Mutations in a nanobody directed at a Micrococcales transcriptional regulator

The target was a transcriptional regulator from Micrococcales, or possibly one domain of it. The binding site was a largely helical surface with adjoining loops, where nonpolar side chains lay among charged ones.

Target sequence: MPELAVNEVLHAPVRLNIMAALASIGPGDRISYSRLQEVLEVTSGNLTSHLRKLEEAGYIHQEKRFVKRSPVTEVRLSKRGLREFDSYIEQLRGFLDGVDECRTQTSGHPHDARTR

Starting nanobody sequence: QVQLVETGGGLVQTGGSLRLSCKASGRTSYVAAIGWFRQAPGKERDFVAKIKASSGRTTYADSVKGRFTISRDNASNMVYLLMNNLKPEDTAVYYCAADVNPFALSDEAEQYLYWGQGTQVTVSS

The predicted pose of the binder on its target:
């Protein structure tokens, strides 16, 4: 059975999705709280709690700003957050690839070859 | 950031075929799935098909199953939508979209973070 070293902060699906969004954007850019909530299937209370946990771990930064006279919270990835996310995702992909290799293939998947 | 550019749209007769292309660039290693959506005038964006980056598994809307094929060329970083047996109801603007959720579970447009500009497909009688 493949082994996955659990990162307790990134283990939660919502926190992993937040980090995936931030990593795709890049550490030099920001995304608003409202855009994150729109992309993620979470309530605002839930998102706030997860962002706090990520910030406490040093993985993200949150900044409050005013845009068109409305308060906006913007989120960006830290350098440590990027390193930890990349490491965890590499491990997760290795784990999932190992599980997939153990499964019986039941469809014409991308290589046209069938495996047992 | 991730950029997506669609090409290959156009005018085609009922029963014809067309192949759409989506070129992804930028931070593409963080893309979990590429999907195609379509939007007819006055309607919401509807899911058409997706392909997962890691496994290559594909998912299709019922309305296009058996007629459309989504595929990926790893060497060119391209995703294709081959559309066969086209019908007038397939007329729409077709969008390529990228989902960064590591599990790539959603067929809902709202869950896709990145979008191309769209390409028009028109199927004439």
């Amino acid at each position: 059975m493949p082994e996955l070293a659990v990162n307790e902060v990134l283990h939660a699906p919502v926190r992993l999705n937040i980090m995936a969004a931030l990593a795709s954007i890049g550490p030099g850019d920001r995304i608003s709280y409202s855009r994150l909530q729109e992309v993620l299937e979470v309530t605002s209370g839930n998102l706030t709690s997860h962002l706090r946990k990520l910030e406490e771990a040093g993985y993200i930064h949150q900044e409050k700003r005013f845009v068109k006279r409305s308060p906006v919270t913007e989120v960006r990835l830290s350098k440590r957050g990027l390193r930890e996310f990349d490491s965890y995702i590499e491990q997760l992909r290795g784990f999932l690839d190992g599980v997939d290799e153990c499964r019986t293939q039941t469809s014409g998947h991308p290589h046209d070859a069938r495996t047992r | 950031q991730v950029q997506l550019v669609e090409t290959g749209g156009g005018l085609v007769q009922t029963g014809g075929s067309l192949r759409l292309s989506c070129k992804a660039s930028g931070r593409t290693s963080y893309v979990a799935a590429i999907g195609w959506f379509r939007q007819a005038p006055g309607k919401e964006r509807d899911f058409v098909a997706k392909i997962k980056a890691s496994s290559g598994r594909t998912t299709y809307a019922d309305s296009v199953k058996g007629r459309f094929t989504i595929s990926r060329d790893n060497a060119s970083n391209m995703v294709y939508l081959l559309m066969n047996n086209l019908k007038p109801e397939d007329t729409a603007v077709y969008y390529c979209a990228a989902d960064v959720n590591p599990f790539a579970l959603s067929d809902e447009a709202e869950q896709y973070l990145y979008w191309g500009q769209g390409t028009q497909v028109t199927v004439s009688s």

All structures and binding outcomes described here came from computation, not experiment. Residues are numbered sequentially along each chain, without an antibody numbering scheme, and mutated positions always belong to the binder.

In the starting model, binder Y30 in CDR1 lay against target A23, S24, F85 and D86, hydrogen bonding to the last. CDR3 ran from target L16 to E41, and its Y114 hydrogen bonded to target S24 and the backbone of S24 and I25. Each candidate was compared with the best design so far, called the reference, which was initially this nanobody.

The first candidate changed Y to I at position 30, N to S at 101 and F to Y at 103, and was expected to be a much weaker binder. No reliable pose emerged. Isoleucine could not supply the tyrosine's hydrogen bond to target D86, and the CDR3 mutations altered residues touching target N17 and L16, so any of the three could have contributed.

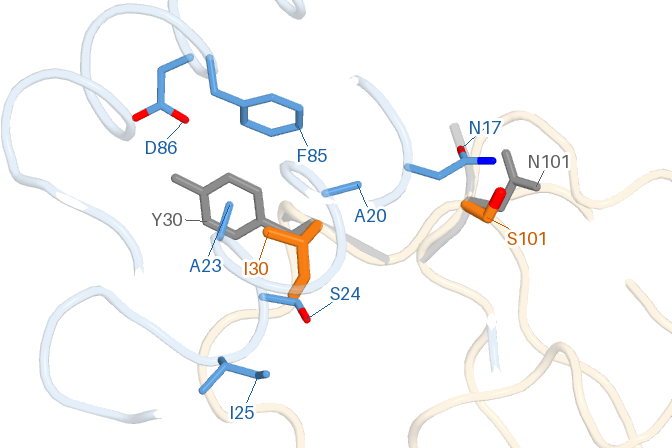
Y to I at 30 and N to S at 101 on the reference pose near target N17, S24 and D86, with old side chains gray, new ones orange and target residues blue. Dashes in these pictures mark polar contacts in a single prediction; the text follows the consensus of the predictions, so the two can differ.

With G to L at position 56, R to Y at 57, V to L at 100 and Y to L at 114, predicted affinity decreased sharply, and the binder could not be placed with confidence. Removing a like-charge pairing with target R103 may have counted for little beside losing the hydrogen bonds of binder Y114 or crowding target A21 and S24, where the valine had sat.

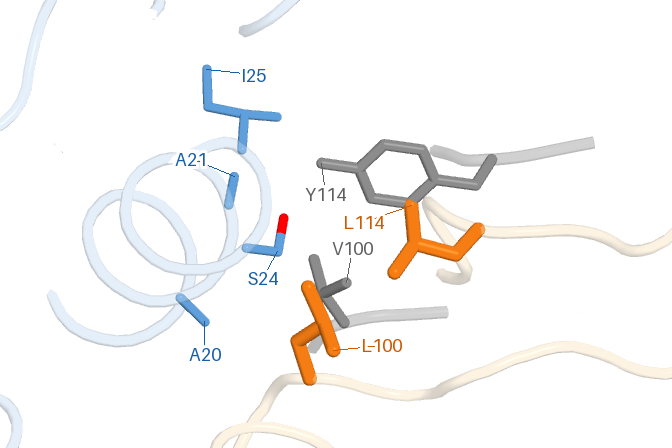
V to L at 100 and Y to L at 114 near target A21, S24 and I25.

Changing R to K at position 27, S to R at 29, Y to F at 30 and Y to R at 112 was expected to hurt. The binder adopted a different pose, in which position 27 lost its hydrogen bond to the backbone of target A23. The new arginine at 29 paired with target D29, and the phenylalanine, lacking a hydroxyl for target D86, lay against I25 and D29.

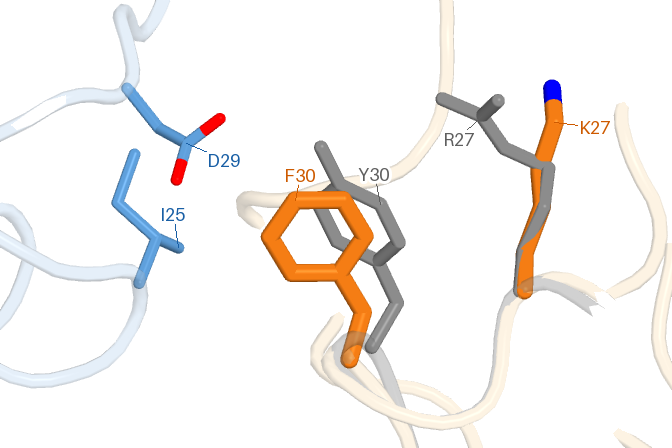
Y to F at 30 and R to K at 27, with the old binder overlaid on the new pose, near target I25 and D29.

The next candidate, Y to R at position 30, E to N at 110 and Q to F at 111, was expected to be a far weaker binder. It had no dependable pose. Possible causes included losing the ring against target F85 and putting a nonpolar ring beside target E41.

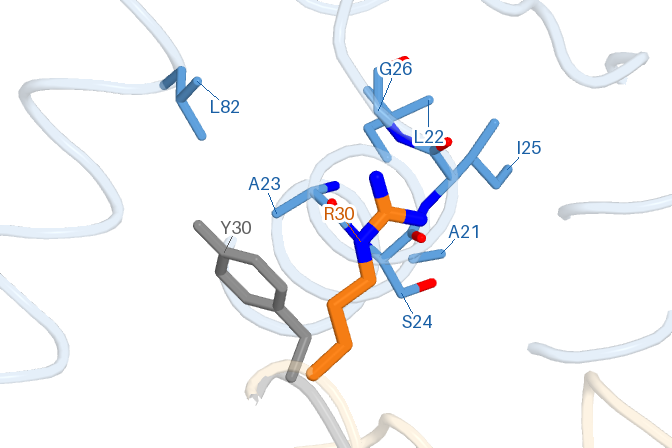
Y to R at 30 on the reference pose near target A23, S24 and L82.

Predicted affinity also fell steeply with G to D at position 56, F to W at 103, Q to H at 111 and Y to R at 112. Tryptophan may have been too bulky beside target L16, but without a credible pose the cause remained open.

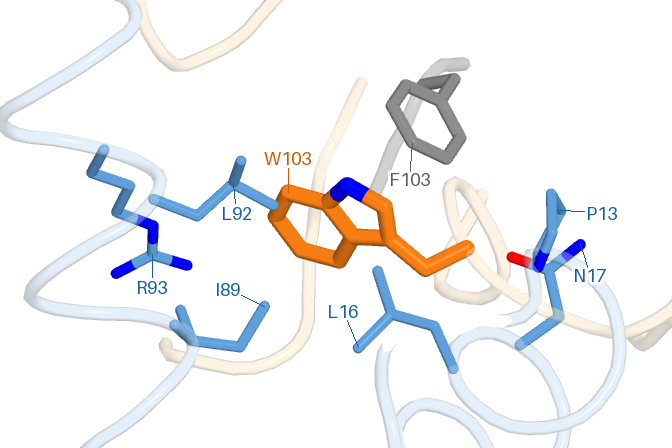
F to W at 103 on the reference pose near target P13, L16 and N17.

Combining S to P at position 29, E to K at 110 and Q to R at 111 left predicted affinity about unchanged. Proline kept the backbone hydrogen bond to target R93, and lysine only grazed target E38 and V39. Arginine formed a salt bridge with target E41, perhaps offset by binder E108 approaching the same acid and binder Y114 losing one hydrogen bond.

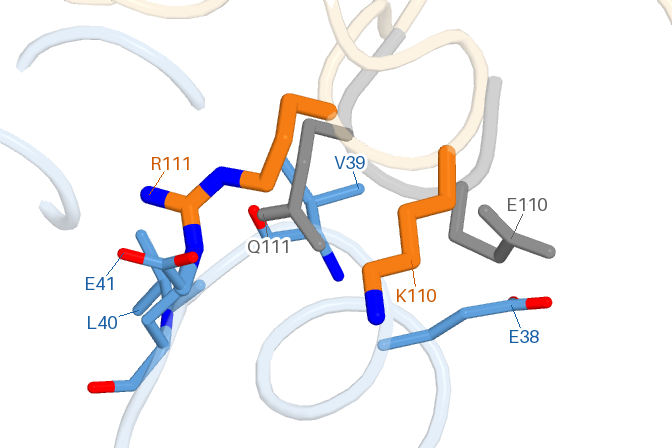
Q to R at 111 and E to K at 110 near target E38, V39 and E41.

A lone mutation, A to V at position 104, was expected to hurt greatly. The alanine had made no steady target contact, yet the variant had no reliable pose. The contacts did not explain this, although a branched side chain might have disturbed the shape of CDR3.

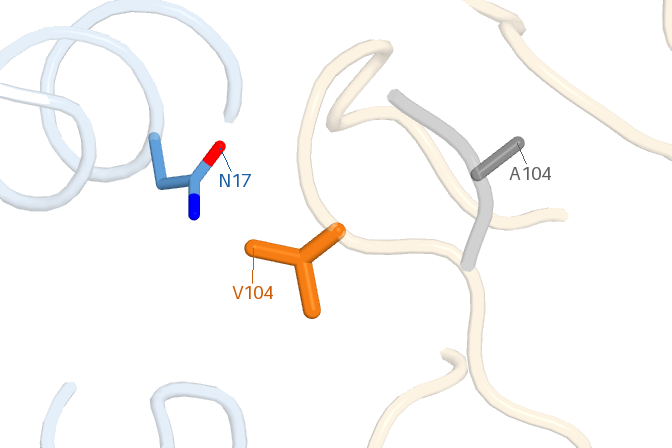
A to V at 104 on the reference pose near target N17.

With S to R at position 29, G to K at 56 and E to K at 110, predicted affinity increased, and this candidate became the reference. Arginine kept the backbone hydrogen bond to target R93 and, despite the nearby like charge, added a salt bridge to target D86. Lysine at 110 now paired with target E41, while lysine at 56 made no steady contact. Matching the target's acids plausibly helped, though no mutation could be credited alone.

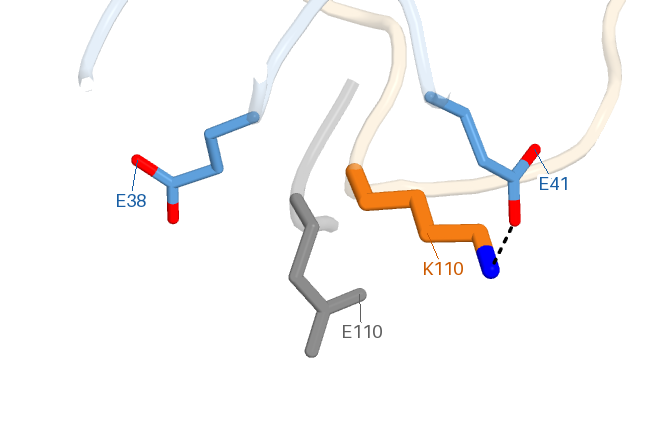
E to K at 110 near target E38 and E41.

Changing S to N at position 54, Q to A at 111, Y to G at 112 and Y to F at 114 was expected to give a much weaker binder. The pose shifted, and positions 54 and 111 lost hydrogen bonds to target D97 and E41. Phenylalanine still touched target S24 and I25 but could not hydrogen bond to them, suggesting that the tyrosine's hydroxyl mattered.

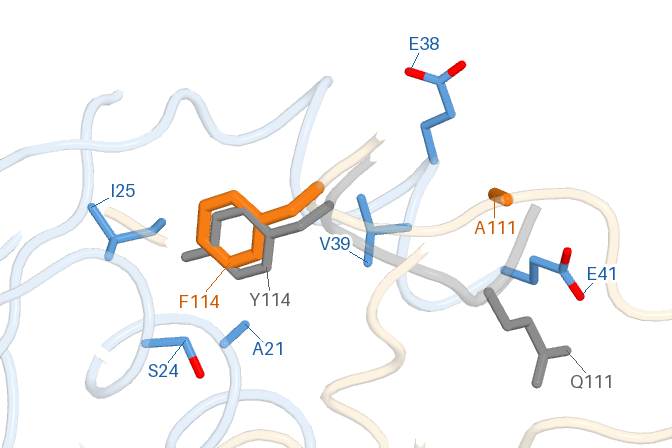
Y to F at 114 and Q to A at 111 near target S24, I25 and E41.

The set of Y to L at position 30, V to R at 31, A to P at 53 and S to N at 55 was expected to hurt badly. No convincing pose was found. It removed the tyrosine, put a positive charge near target R93 and replaced a serine that had hydrogen bonded to target D100, all possible liabilities.

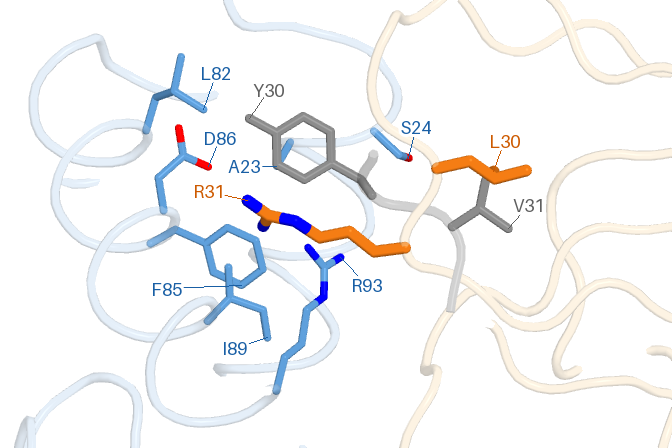
Y to L at 30 and V to R at 31 on the reference pose near target F85, D86 and R93.

Predicted affinity held roughly steady after R to K at position 29, K to G at 56, D to Y at 99 and F to L at 103. Lysine merely brushed target D86, and leucine touched target P13 instead of L16 and L96. Positions 56 and 99 made no steady contact. The salt bridge from position 29 therefore seemed dispensable in this combination.

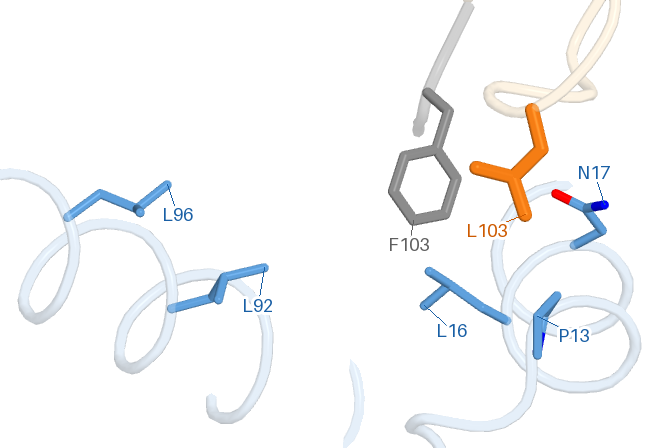
F to L at 103 near target P13, L16 and L96.

The single mutation P to I at position 102 was expected to give a stronger binder and was carried into the reference. Isoleucine kept the contacts with target L16 and A20, lost that with I89, and added a backbone hydrogen bond to target N17. Unlike proline, it has a backbone NH to donate, which may explain the gain. The loop also resettled: binder N101 and K110 gained hydrogen bonds with target V39 and R35, while binder F103 left target L16.

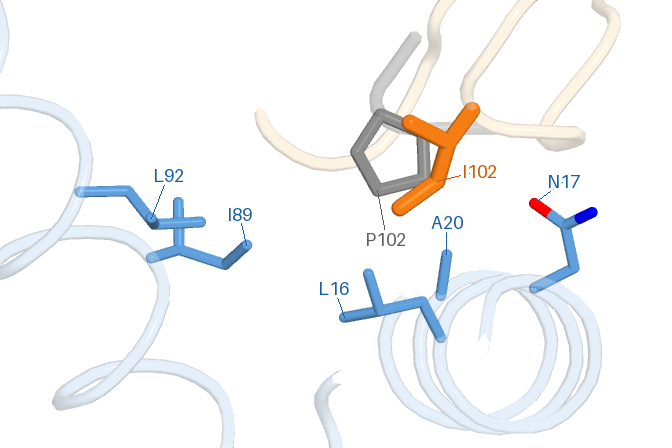
P to I at 102 near target L16, N17 and A20.

Next came K to E at position 110, Q to H at 111, L to W at 113 and Y to H at 114, and predicted affinity decreased greatly. The binder had no trustworthy placement. Glutamate restored a negative charge near target E38, tryptophan may have crowded target R35 and V39, and histidine may not have reproduced the tyrosine's bonds.

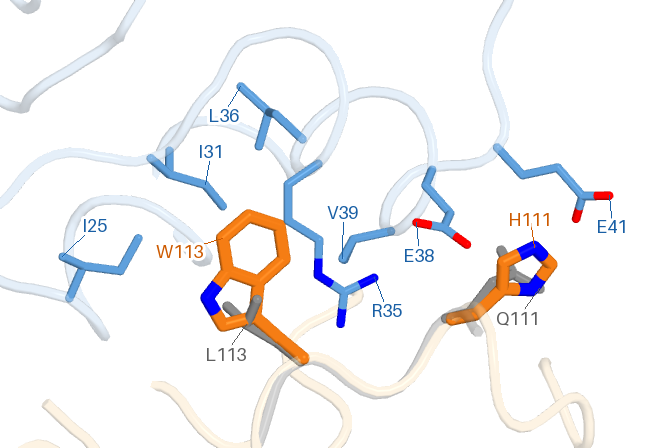
L to W at 113 and Q to H at 111 on the reference pose near target R35, V39 and E41.

A candidate with R to Y at position 29, Y to K at 30, F to L at 103 and K to R at 110 was expected to be a far weaker binder. It too lacked a reliable pose. Since leucine at 103 had been tolerated earlier and position 110 stayed positive, the CDR1 mutations were the likelier cause.

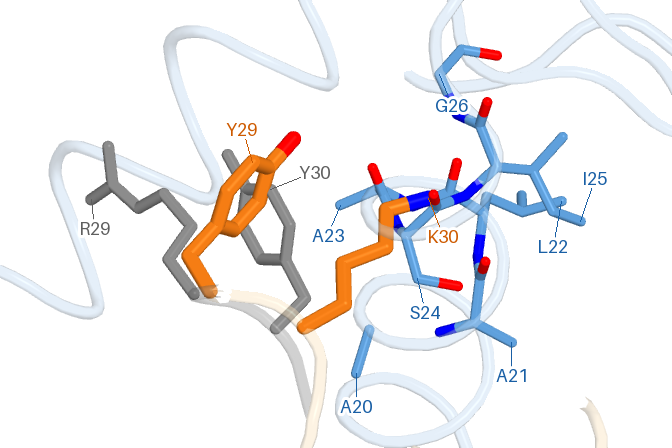
Y to K at 30 and R to Y at 29 on the reference pose near target A23, S24 and I25.

Together, L to Q at position 105, E to H at 108, Q to I at 111 and L to M at 113 were expected to help, and they entered the reference. Histidine replaced a like-charge pairing with target E41 with a hydrogen bond. Isoleucine lay against target V39 and E41, giving up a hydrogen bond to the V39 backbone, and flexible methionine reached target A21, I25 and V39. Glutamine made no steady contact. Relieved repulsion and better nonpolar fit were both plausible contributors.

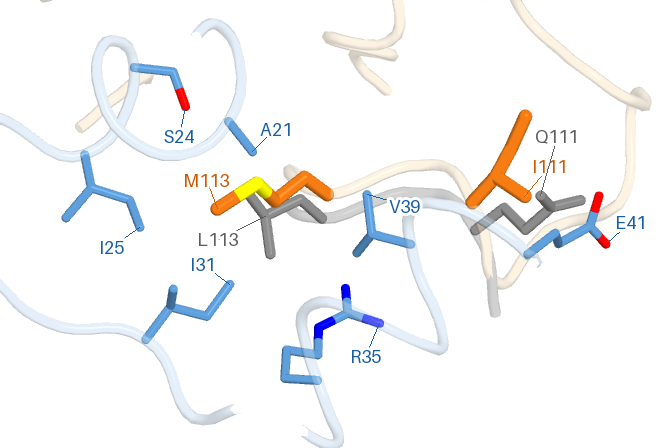
L to M at 113 and Q to I at 111 near target A21, I25, V39 and E41.

Changing A to L at position 104, I to R at 111 and M to L at 113 made little difference to predicted affinity. Arginine again formed a salt bridge with target E41, while position 113 lost contact with target A21. Leucine at 104 made no steady contact, and its tolerance here argued against size alone explaining the earlier valine result.

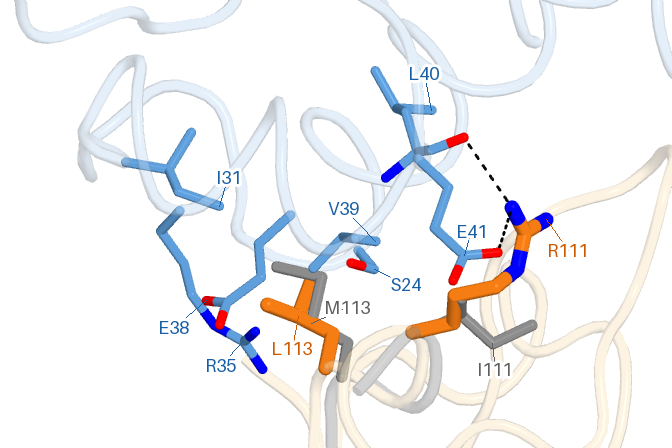
M to L at 113 and I to R at 111 near target V39, L40 and E41.

On its own, S to G at position 106 was expected neither to help nor to hurt appreciably. It removed a hydrogen bond to target E41, which evidently contributed little, perhaps because that acid had other partners.

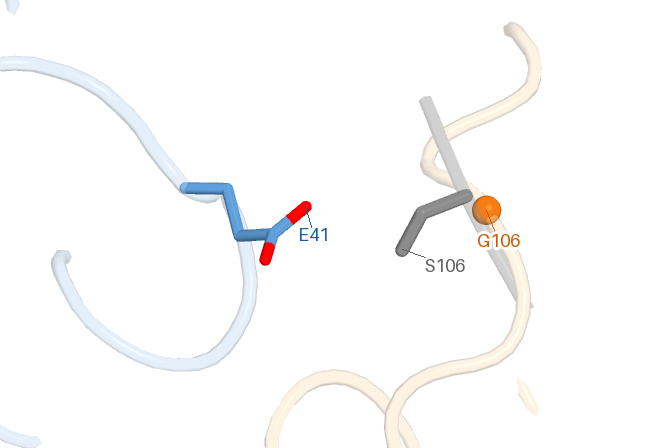
S to G at 106 near target E41.

With R to M at position 29, Y to R at 30, S to G at 106 and K to P at 110, predicted affinity decreased. The salt bridge to target D86 passed from position 29 to 30, but the contact with target F85 disappeared. Proline kept the backbone hydrogen bond to target R35 and lost contact with E41. As glycine at 106 had been neutral alone, the other mutations were probably responsible.

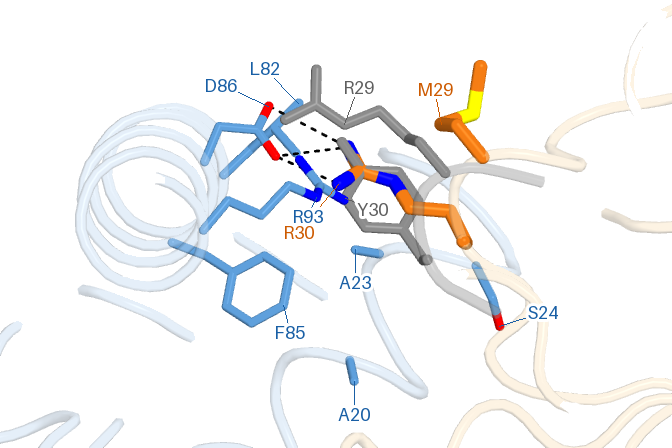
Y to R at 30 and R to M at 29 near target F85, D86 and R93.

The best design overall was thus the reference carrying R29, K56, I102, Q105, H108, K110, I111 and M113. It had a confidently modelled interface and was expected to be a much stronger binder than the starting nanobody.

Final sequence: QVQLVETGGGLVQTGGSLRLSCKASGRTRYVAAIGWFRQAPGKERDFVAKIKASSKRTTYADSVKGRFTISRDNASNMVYLLMNNLKPEDTAVYYCAADVNIFAQSDHAKIYMYWGQGTQVTVSS

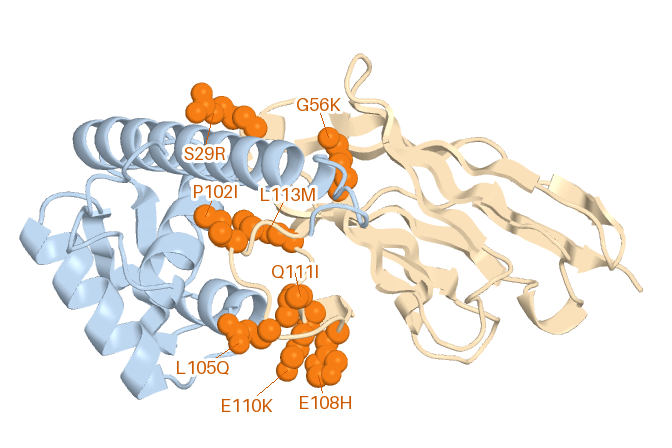
The final complex, with the target pale blue, the binder pale orange and side chains that differ from the start as orange spheres.

The predictions favored keeping tyrosine at binder positions 30 and 114, where a ring and a hydroxyl together served target F85 and D86, and target S24, respectively. Every candidate replacing either fared worse, though always alongside other mutations. The clearest single gain was isoleucine at 102, nonpolar against target L16 and A20 with its backbone free to bond to N17. Valine at 100 and methionine at 113 covered the neighboring nonpolar surface around target A21.

Near target D86, E38 and E41, the predictions favored positive or neutral side chains, such as binder R29, H108 and K110, although a salt bridge did not by itself ensure a gain. Positions 106 and 111 allowed some latitude. They disfavored valine at 104 and, less certainly, acids facing target E38 and E41 or tryptophan at 103 or 113.